# Designing a minibinder for the N-terminal loop of a YbjN protein

A leucine near the N terminus stands out at this site on a bacterial YbjN domain-containing protein. It lies in a loop, and a strand and a helix of the 78-residue starting minibinder gather around it.

Target sequence: MFGLKETDPRVGRALSQLEVRYEITSNGDYKVIFDLGNGRSQVGFITSRTFEFAESELREVYSIGLRSFGPFNVNVANALLEYNEQLKIGAWGVVKDAQDNYLAILTAKVAANLSGQDLMSVIAAVLKSADEVERELGIGDVF

Starting binder: MPKYYLFEFGSDYGIAAQVDEDNGELTFALLDKNGDPIAAMVFEDVEDVDVNSPEFKEHLEEFKKDAKEFIEKYKKKQ

Modelled complex:
């Protein structure tokens, strides 16, 4: 569908109750920006779309950590997989966007009605972890 | 920073317009009676985001047309 997109008011209400400012994206998703200190910020997203798994309704919280015009080299790809071993929530994955850019995205799948401090904790964990990968892999000479 | 404008839309809904001058983006959200967003539309590459401009008014009217159709479906779900 082109144009108007449905949004899920459960996310808007949960963010408002946490006093978290948000914007709505062209896909109907929620965009948030967290200030991480020292002039650093990180963008995250909460999807409006949900999916079923067993008898649970789930949605995604995600953040982009890296962008590349071509495939990531093997050292970067292995580093992302090694980060997955350390994560308490979520997982790094790699996708290709419509312009053939490669994106490393940290995604956590949560209950669709998650709210309160549990939601805040997930958002913070995703954004802080994505920022860490950007700092460690995006500007360093690790590879 | 984005600027926000609020408009009434019938007796049970509202419209929030978010203007991002730096990126040339104009976002309209349809609000339910609790003020929560239930639908949205983003216009990109908008040259004149002034709320009084013809371009803004044209986009607002386009959004209102789509919102009326959305509301008809949304009411059936209620």
């Amino acid at each position: 569908m082109f144009g108007l997109k449905e949004t899920d008011p459960r996310v808007g209400r949960a963010l408002s109750q946490l006093e978290v400012r948000y914007e709505i994206t062209s896909n109907g998703d929620y965009k948030v920006i967290f200030d991480l200190g020292n002039g650093r910020s990180q963008v995250g997203f909460i999807t409006s779309r949900t999916f079923e798994f067993a008898e649970s309704e789930l949605r995604e919280v995600y953040s982009i950590g890296l962008r590349s015009f071509g495939p990531f080299n093997v050292n970067v790809a292995n580093a992302l997989l090694e980060y997955n071993e350390q994560l308490k929530i979520g997982a790094w994955g790699v996708v290709k966007d419509a312009q053939d850019n490669y994106l490393a995205i940290l995604t956590a799948k949560v209950a669709a009605n998650l709210s309160g401090q549990d939601l805040m904790s997930v958002i913070a964990a995703v954004l802080k972890s994505a920022d860490e990968v950007e700092r460690e892999l995006g500007i360093g000479d690790v590879f | 920073m984005p600027k926000y404008y609020l408009f009434e839309f019938g007796s049970d809904y509202g419209i929030a317009a978010q203007v991002d001058e730096d990126n040339g983006e104009l976002t309209f959200a349809l609000l339910d009676k609790n003020g929560d967003p239930i639908a949205a539309m983003v216009f990109e590459d908008v040259e004149d985001v002034d709320v009084n401009s013809p371009e803004f008014k044209e986009h607002l009217e386009e959004f209102k047309k789509d919102a009326k159709e959305f509301i008809e479906k949304y009411k059936k779900k209620q």

The structures here are predicted, and each effect on binding is a computed judgment of the modelled interface rather than a measurement. Each step mutates the best design so far.

## The edge strand and its flanks

What happens when the binder takes N34W/K77H, in a loop and in its helix respectively? Predicted affinity falls sharply. Originally, N34 only grazes target R13, while K77 forms a salt bridge with target E6. The variant cannot be placed reliably on the target, so its contacts are unknown. Histidine is shorter than lysine and mostly neutral, and tryptophan is bulky, so either could be responsible.

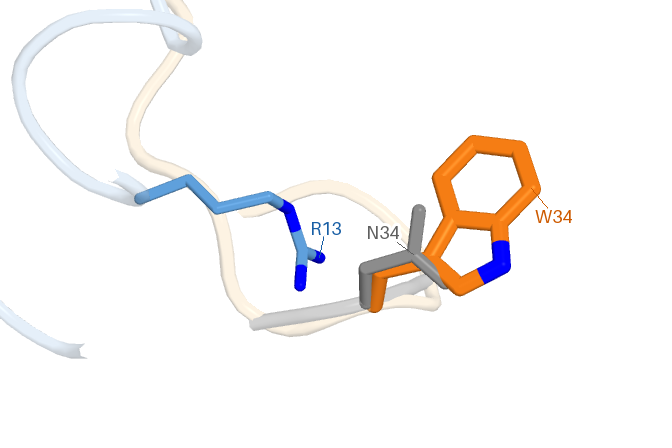
N34W is shown near target R13 with the variant laid onto the earlier pose, the old side chain in gray, the new one in orange and the target in blue. Throughout, dashed lines are the polar contacts of just the one model drawn; the discussion ignores those that don't recur across predictions.

How does A39G fare in the binder's fourth strand, the edge that pairs with the target loop? It is predicted to weaken binding. Alanine rests against target L4 and makes a backbone hydrogen bond to target T7, whereas glycine only skims that stretch. Binder P37 and I38 each lose a hydrogen bond to T7 too, although P37 now packs against it. Removing the methyl group probably both reduces packing and loosens the strand.

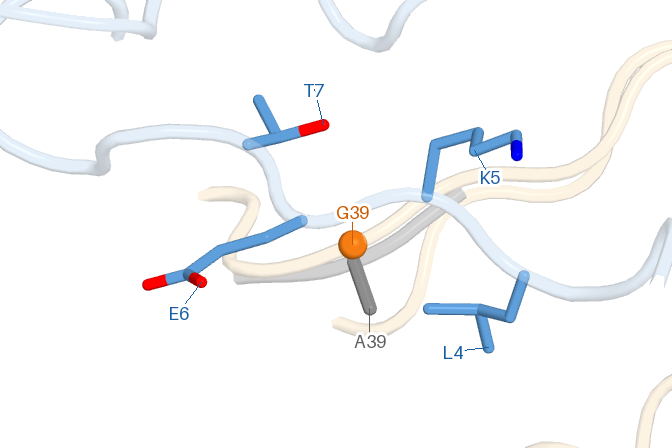
A39G is shown beside target L4, K5, E6 and T7.

What about V42Q/K77Y? The pair is computed to be strongly unfavorable. Binder V42 had lain against target S26, and K77 had paired with target E6, but no dependable bound arrangement emerges for the variant. Losing a strand-favoring valine, a positive charge, or both may explain the result.

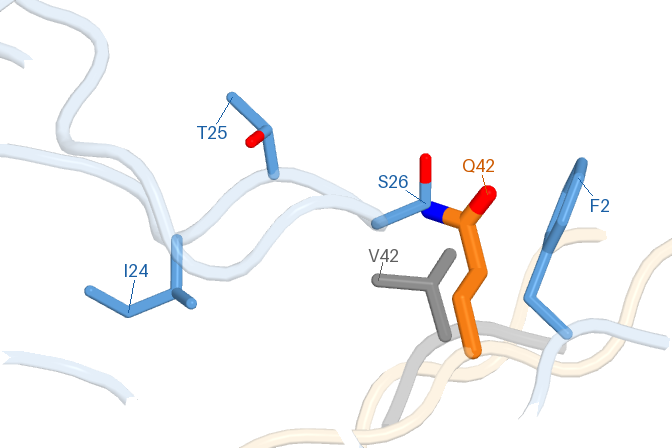
V42Q appears with target F2, I24, T25 and S26.

How do the hydrophobic exchanges V42I/F70L compare? The modelled interaction gets much weaker. Besides altering the contact with target S26, this step removes a helix ring that covers target L4 and E6. The new placement is uncertain, and the two mutations cannot be judged separately.

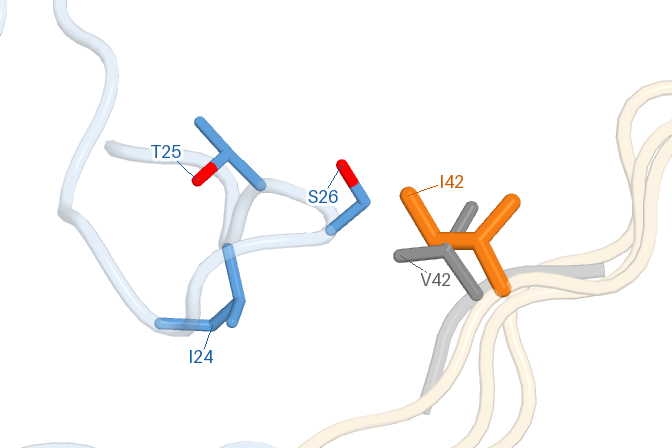
V42I is drawn next to target I24, T25 and S26.

What does F70P do alone? It is predicted to weaken binding greatly, leaving no trustworthy model of the complex. Proline lacks the broad face that phenylalanine offers target L4, and it cannot donate a helical backbone hydrogen bond. The damage may therefore involve the helix as well as the contact.

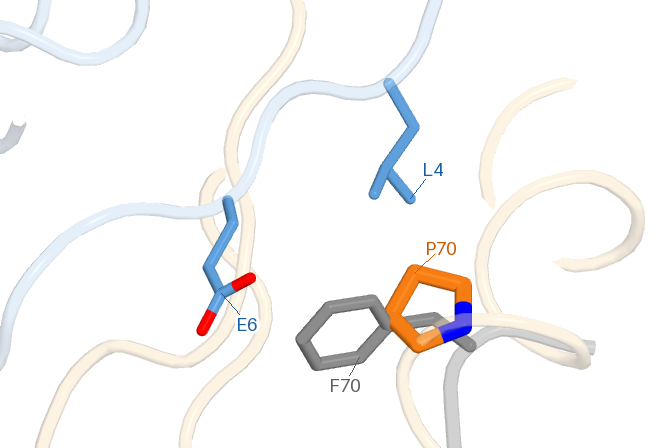
F70P, overlaid on the earlier pose, is shown with target L4 and E6.

Where the binder's loop enters the edge strand, what follows from D36E/I38L? Predicted affinity drops steeply. In the starting design, D36 forms a salt bridge with target R13, I38 pairs its backbone with target T7, and both touch target P9. The variant's contacts are unresolved. Since charge and hydrophobicity are preserved, side-chain length or branching probably matters at one position or both.

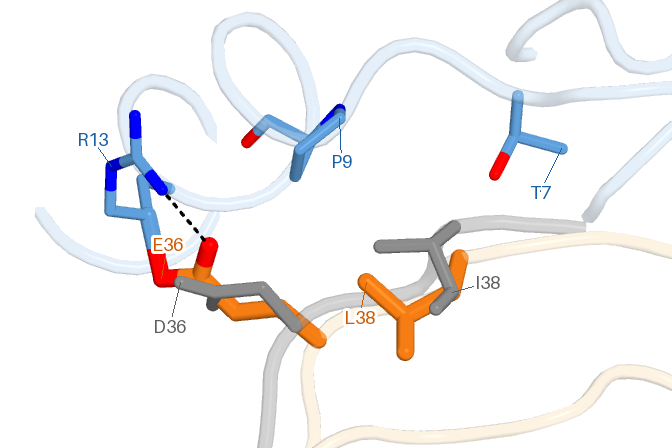
D36E/I38L is shown with target T7, P9 and R13.

And I38E by itself? It is far inferior by the score, with no settled position on the target. Glutamate could in principle keep the backbone bonds to target T7, but it puts a charge where isoleucine meets the nonpolar ring of target P9. Like leucine, it also lacks the beta branching that may steady this strand.

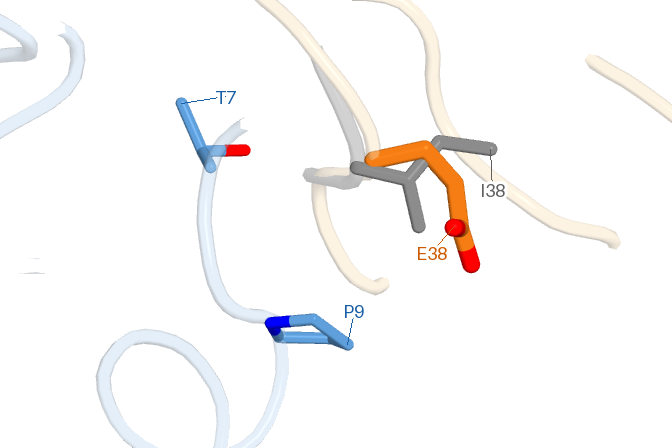
I38E is superimposed on the earlier pose beside target T7 and P9.

What comes of A40M, in the middle of the strand? This mutation is computed to be highly unfavorable. Alanine pairs its backbone with target K5 and sits against target I24. The methionine variant has no reliable docking, but a long side chain could plausibly hold the two backbones apart.

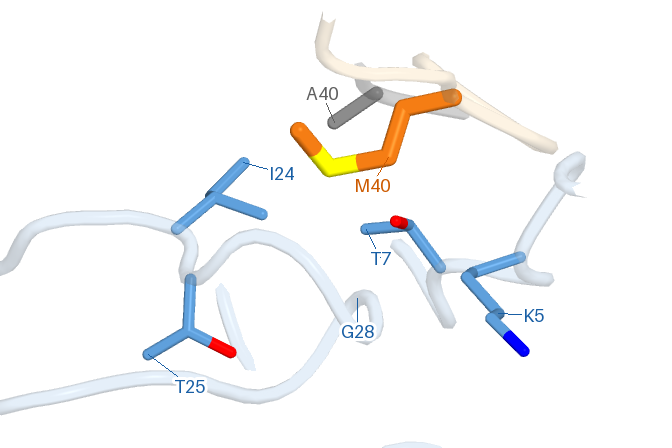
A40M is drawn among target K5, T7, I24, T25 and G28.

Next door, how does A39L fare? The modelled interaction becomes far weaker. Alanine's contacts with target L4 and T7 give way to an uncertain placement. With glycine also unfavorable, the likely lesson is that this position benefits from a methyl group but has little room for more.

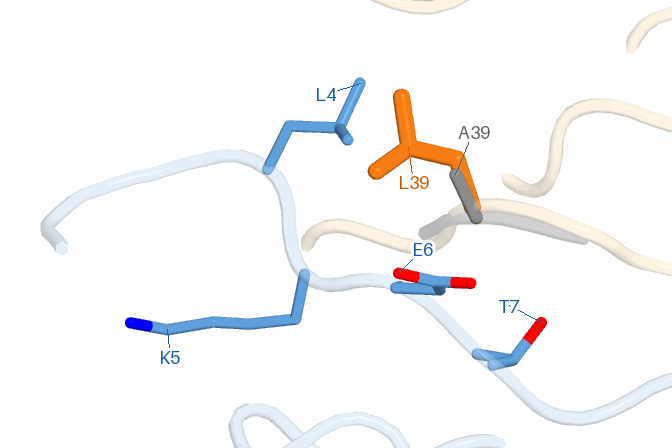
A39L, laid onto the earlier pose, appears with target L4, K5, E6 and T7.

## The helix face and the neighboring sheet

What is the effect of T27I/F70A? Predicted affinity falls a long way. Binder T27, in the third strand, only brushes target I24, while F70 covers target L4 and E6. Losing the ring is the likelier cause, though the paired mutations and the lack of a credible complex leave that open.

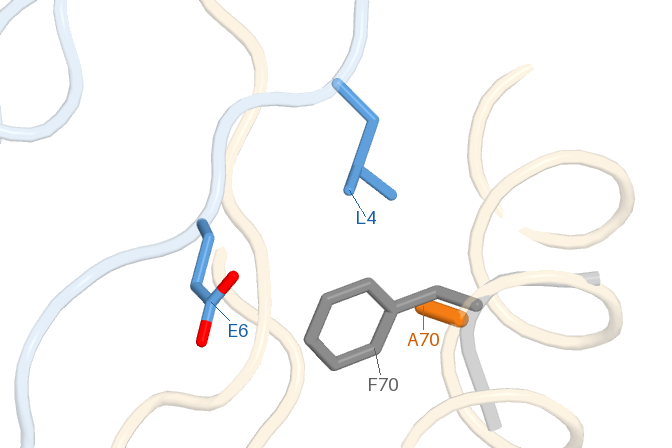
F70A is set onto the earlier pose near target L4 and E6.

What happens with P2E/F70M? The pair is inferior by the score, so the starting design still stands. Methionine keeps the contacts with target L4 and E6 and reaches target M1, and binder Y74 gains a hydrogen bond to E6. However, binder E2 brings a negative charge close to target E23, which proline had scarcely touched. Repulsion may outweigh the gains, or methionine may be a poorer fit than phenylalanine.

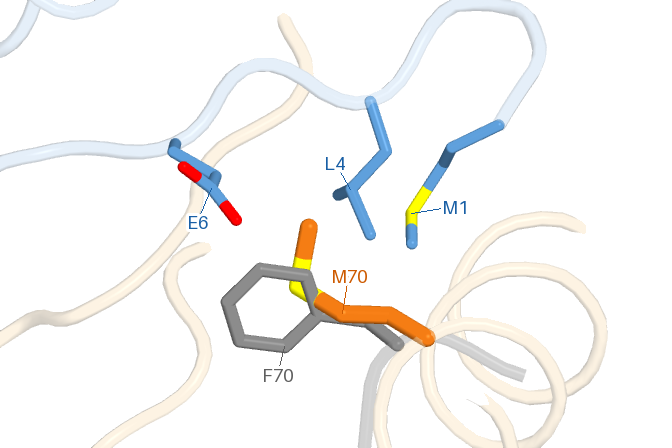
F70M is shown with target M1, L4 and E6.

How does a charge reversal in the second strand, D20K, turn out? It is predicted to strengthen binding and gives the new best design so far. Aspartate had no steady partner, whereas lysine forms a salt bridge with target E23, and binder F43 gains packing against target M1. Complementing E23 appears to be worth the approach to the positively charged target K31.

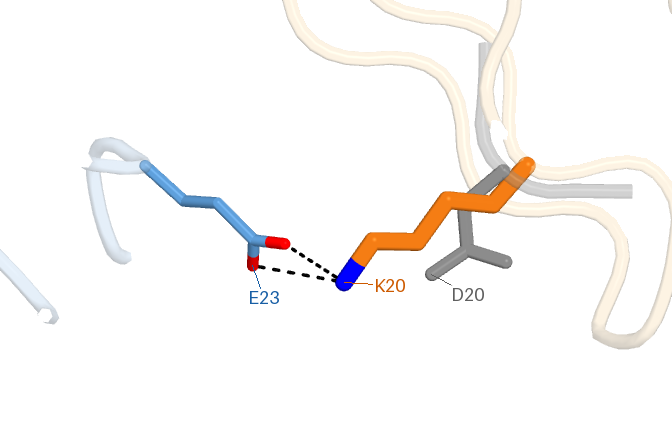
D20K is drawn beside target E23.

With K20 in place, what does D66A/K77R do in the helix? Predicted affinity rises, and both mutations are carried forward. The partners stay the same: binder residue 66 lies against target L4, and residue 77 bridges to target E6. Alanine may suit a helix and a neighboring leucine better than aspartate does, and arginine offers a carboxylate more hydrogen-bonding options, but neither effect is isolated.

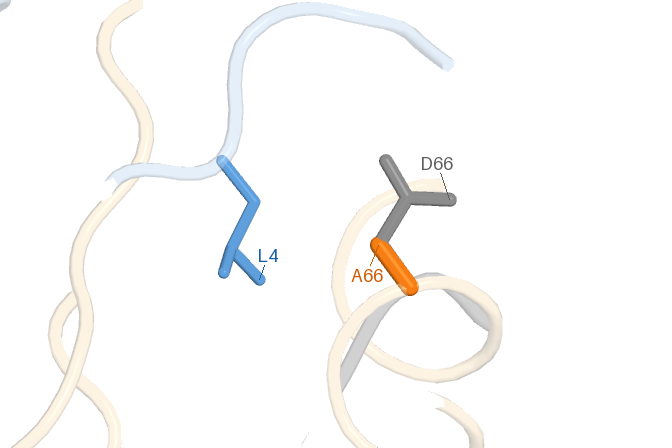
D66A is shown next to target L4.

What does L6K/A67G do to that design? The modelled interaction gets stronger, and this becomes the best design so far. Binder position 6, in the first strand, has no lasting target contact before or after, and position 67 only grazes target L4 in either form. The new contacts are elsewhere: binder V42 pairs its backbone with target F2, and both V42 and E44 pack against F2. A small shift within the binder may extend the strand pairing, but the mutated residues' own contacts do not explain it.

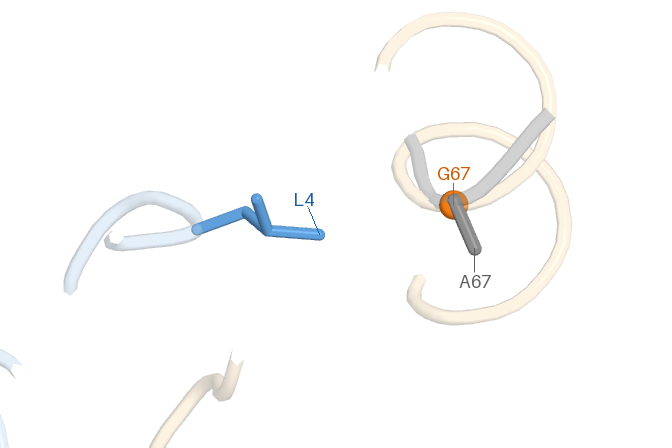
A67G appears alongside target L4.

## The strand ends and the rim

Just before the edge strand, how does P37I fare? It is computed to be unfavorable and is dropped. Proline nestles against target Y22, I24 and Y30. Isoleucine keeps the backbone hydrogen bond to target T7 but packs against T7 in place of that patch. Binder Q18, I38 and V42 also lose their packing with target E23, P9 and F2, respectively. The proline ring probably both fits the patch and sets the path of the loop.

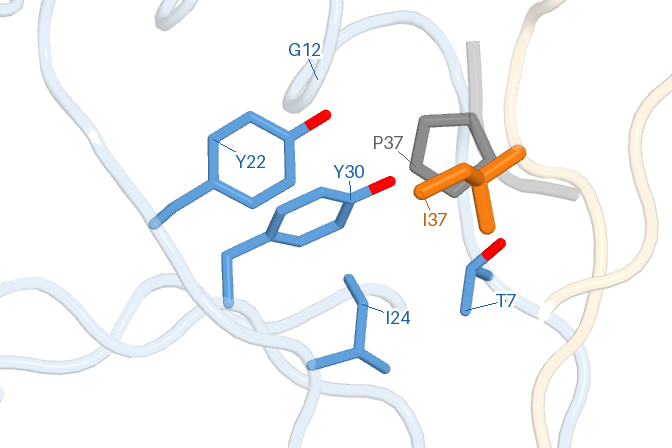
P37I is drawn with target T7, G12, Y22, I24 and Y30.

At the strand's other end, what follows from F43H/E44Q? Predicted affinity is about unchanged, and the pair is not kept. Binder F43 had touched target M1 and E44 had touched target F2, but neither replacement holds a steady contact, and binder V42 loses its backbone bond and packing with F2. These terminal contacts seem to add little, which cautions against crediting them for the gain from L6K/A67G.

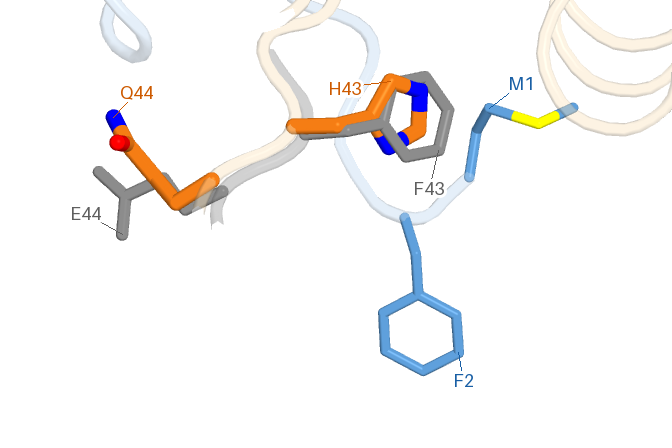
F43H/E44Q is shown near target M1 and F2.

What about Y4D, in the binder's first strand? It is roughly level by the score, so the best design so far keeps its tyrosine. That residue only brushes target R21, and aspartate finds no stable partner despite its complementary charge. Binder Q18 loses its packing with target E23, at little apparent cost.

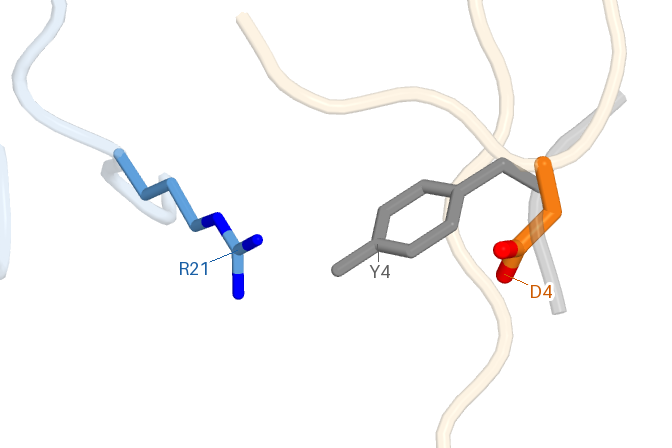
Y4D is drawn with target R21.

## The whole interface

The best design overall carries L6K/D20K/D66A/A67G/K77R. It is far superior to the start by the score, and its interface is predicted with confidence.

Final binder: MPKYYKFEFGSDYGIAAQVKEDNGELTFALLDKNGDPIAAMVFEDVEDVDVNSPEFKEHLEEFKKAGKEFIEKYKKRQ

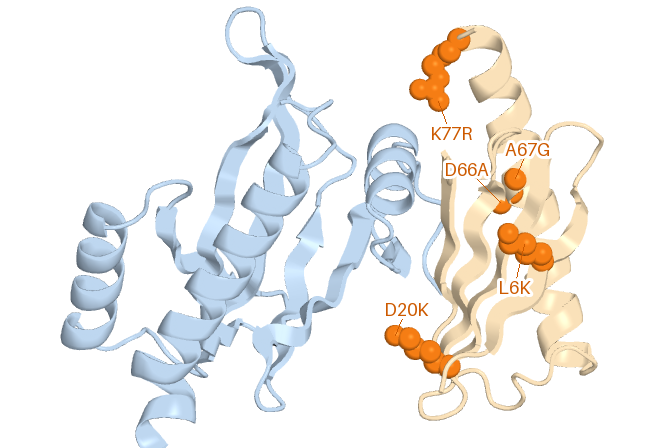
The final complex is shown with the target in pale blue, the binder in pale orange and the side chains that differ from the start as orange spheres.

The predictions favor a binder strand that pairs its backbone with target K5 and T7, using small alanines at binder positions 39 and 40 and a nonpolar, branched isoleucine at 38. Leading into it, P37 fits the patch around target Y22 and Y30, and D36 meets target R13. On the helix, the favored design places F63, A66 and the large ring of F70 around target L4. Positive side chains at binder positions 20 and 77 answer target E23 and E6, with the evidence clearest for K20. Binder K6 and G67 are favored as a pair for unclear reasons, while positions 4, 43 and 44 appear tolerant.

The predictions argue against bulk at binder positions 39 and 40, glycine at 39, a negative charge at 38, isoleucine at 37 and proline at 70. Less certainly, since the evidence comes from paired mutations, they also disfavor shrinking F70, removing the charge at 77 and placing an acidic side chain near target E23.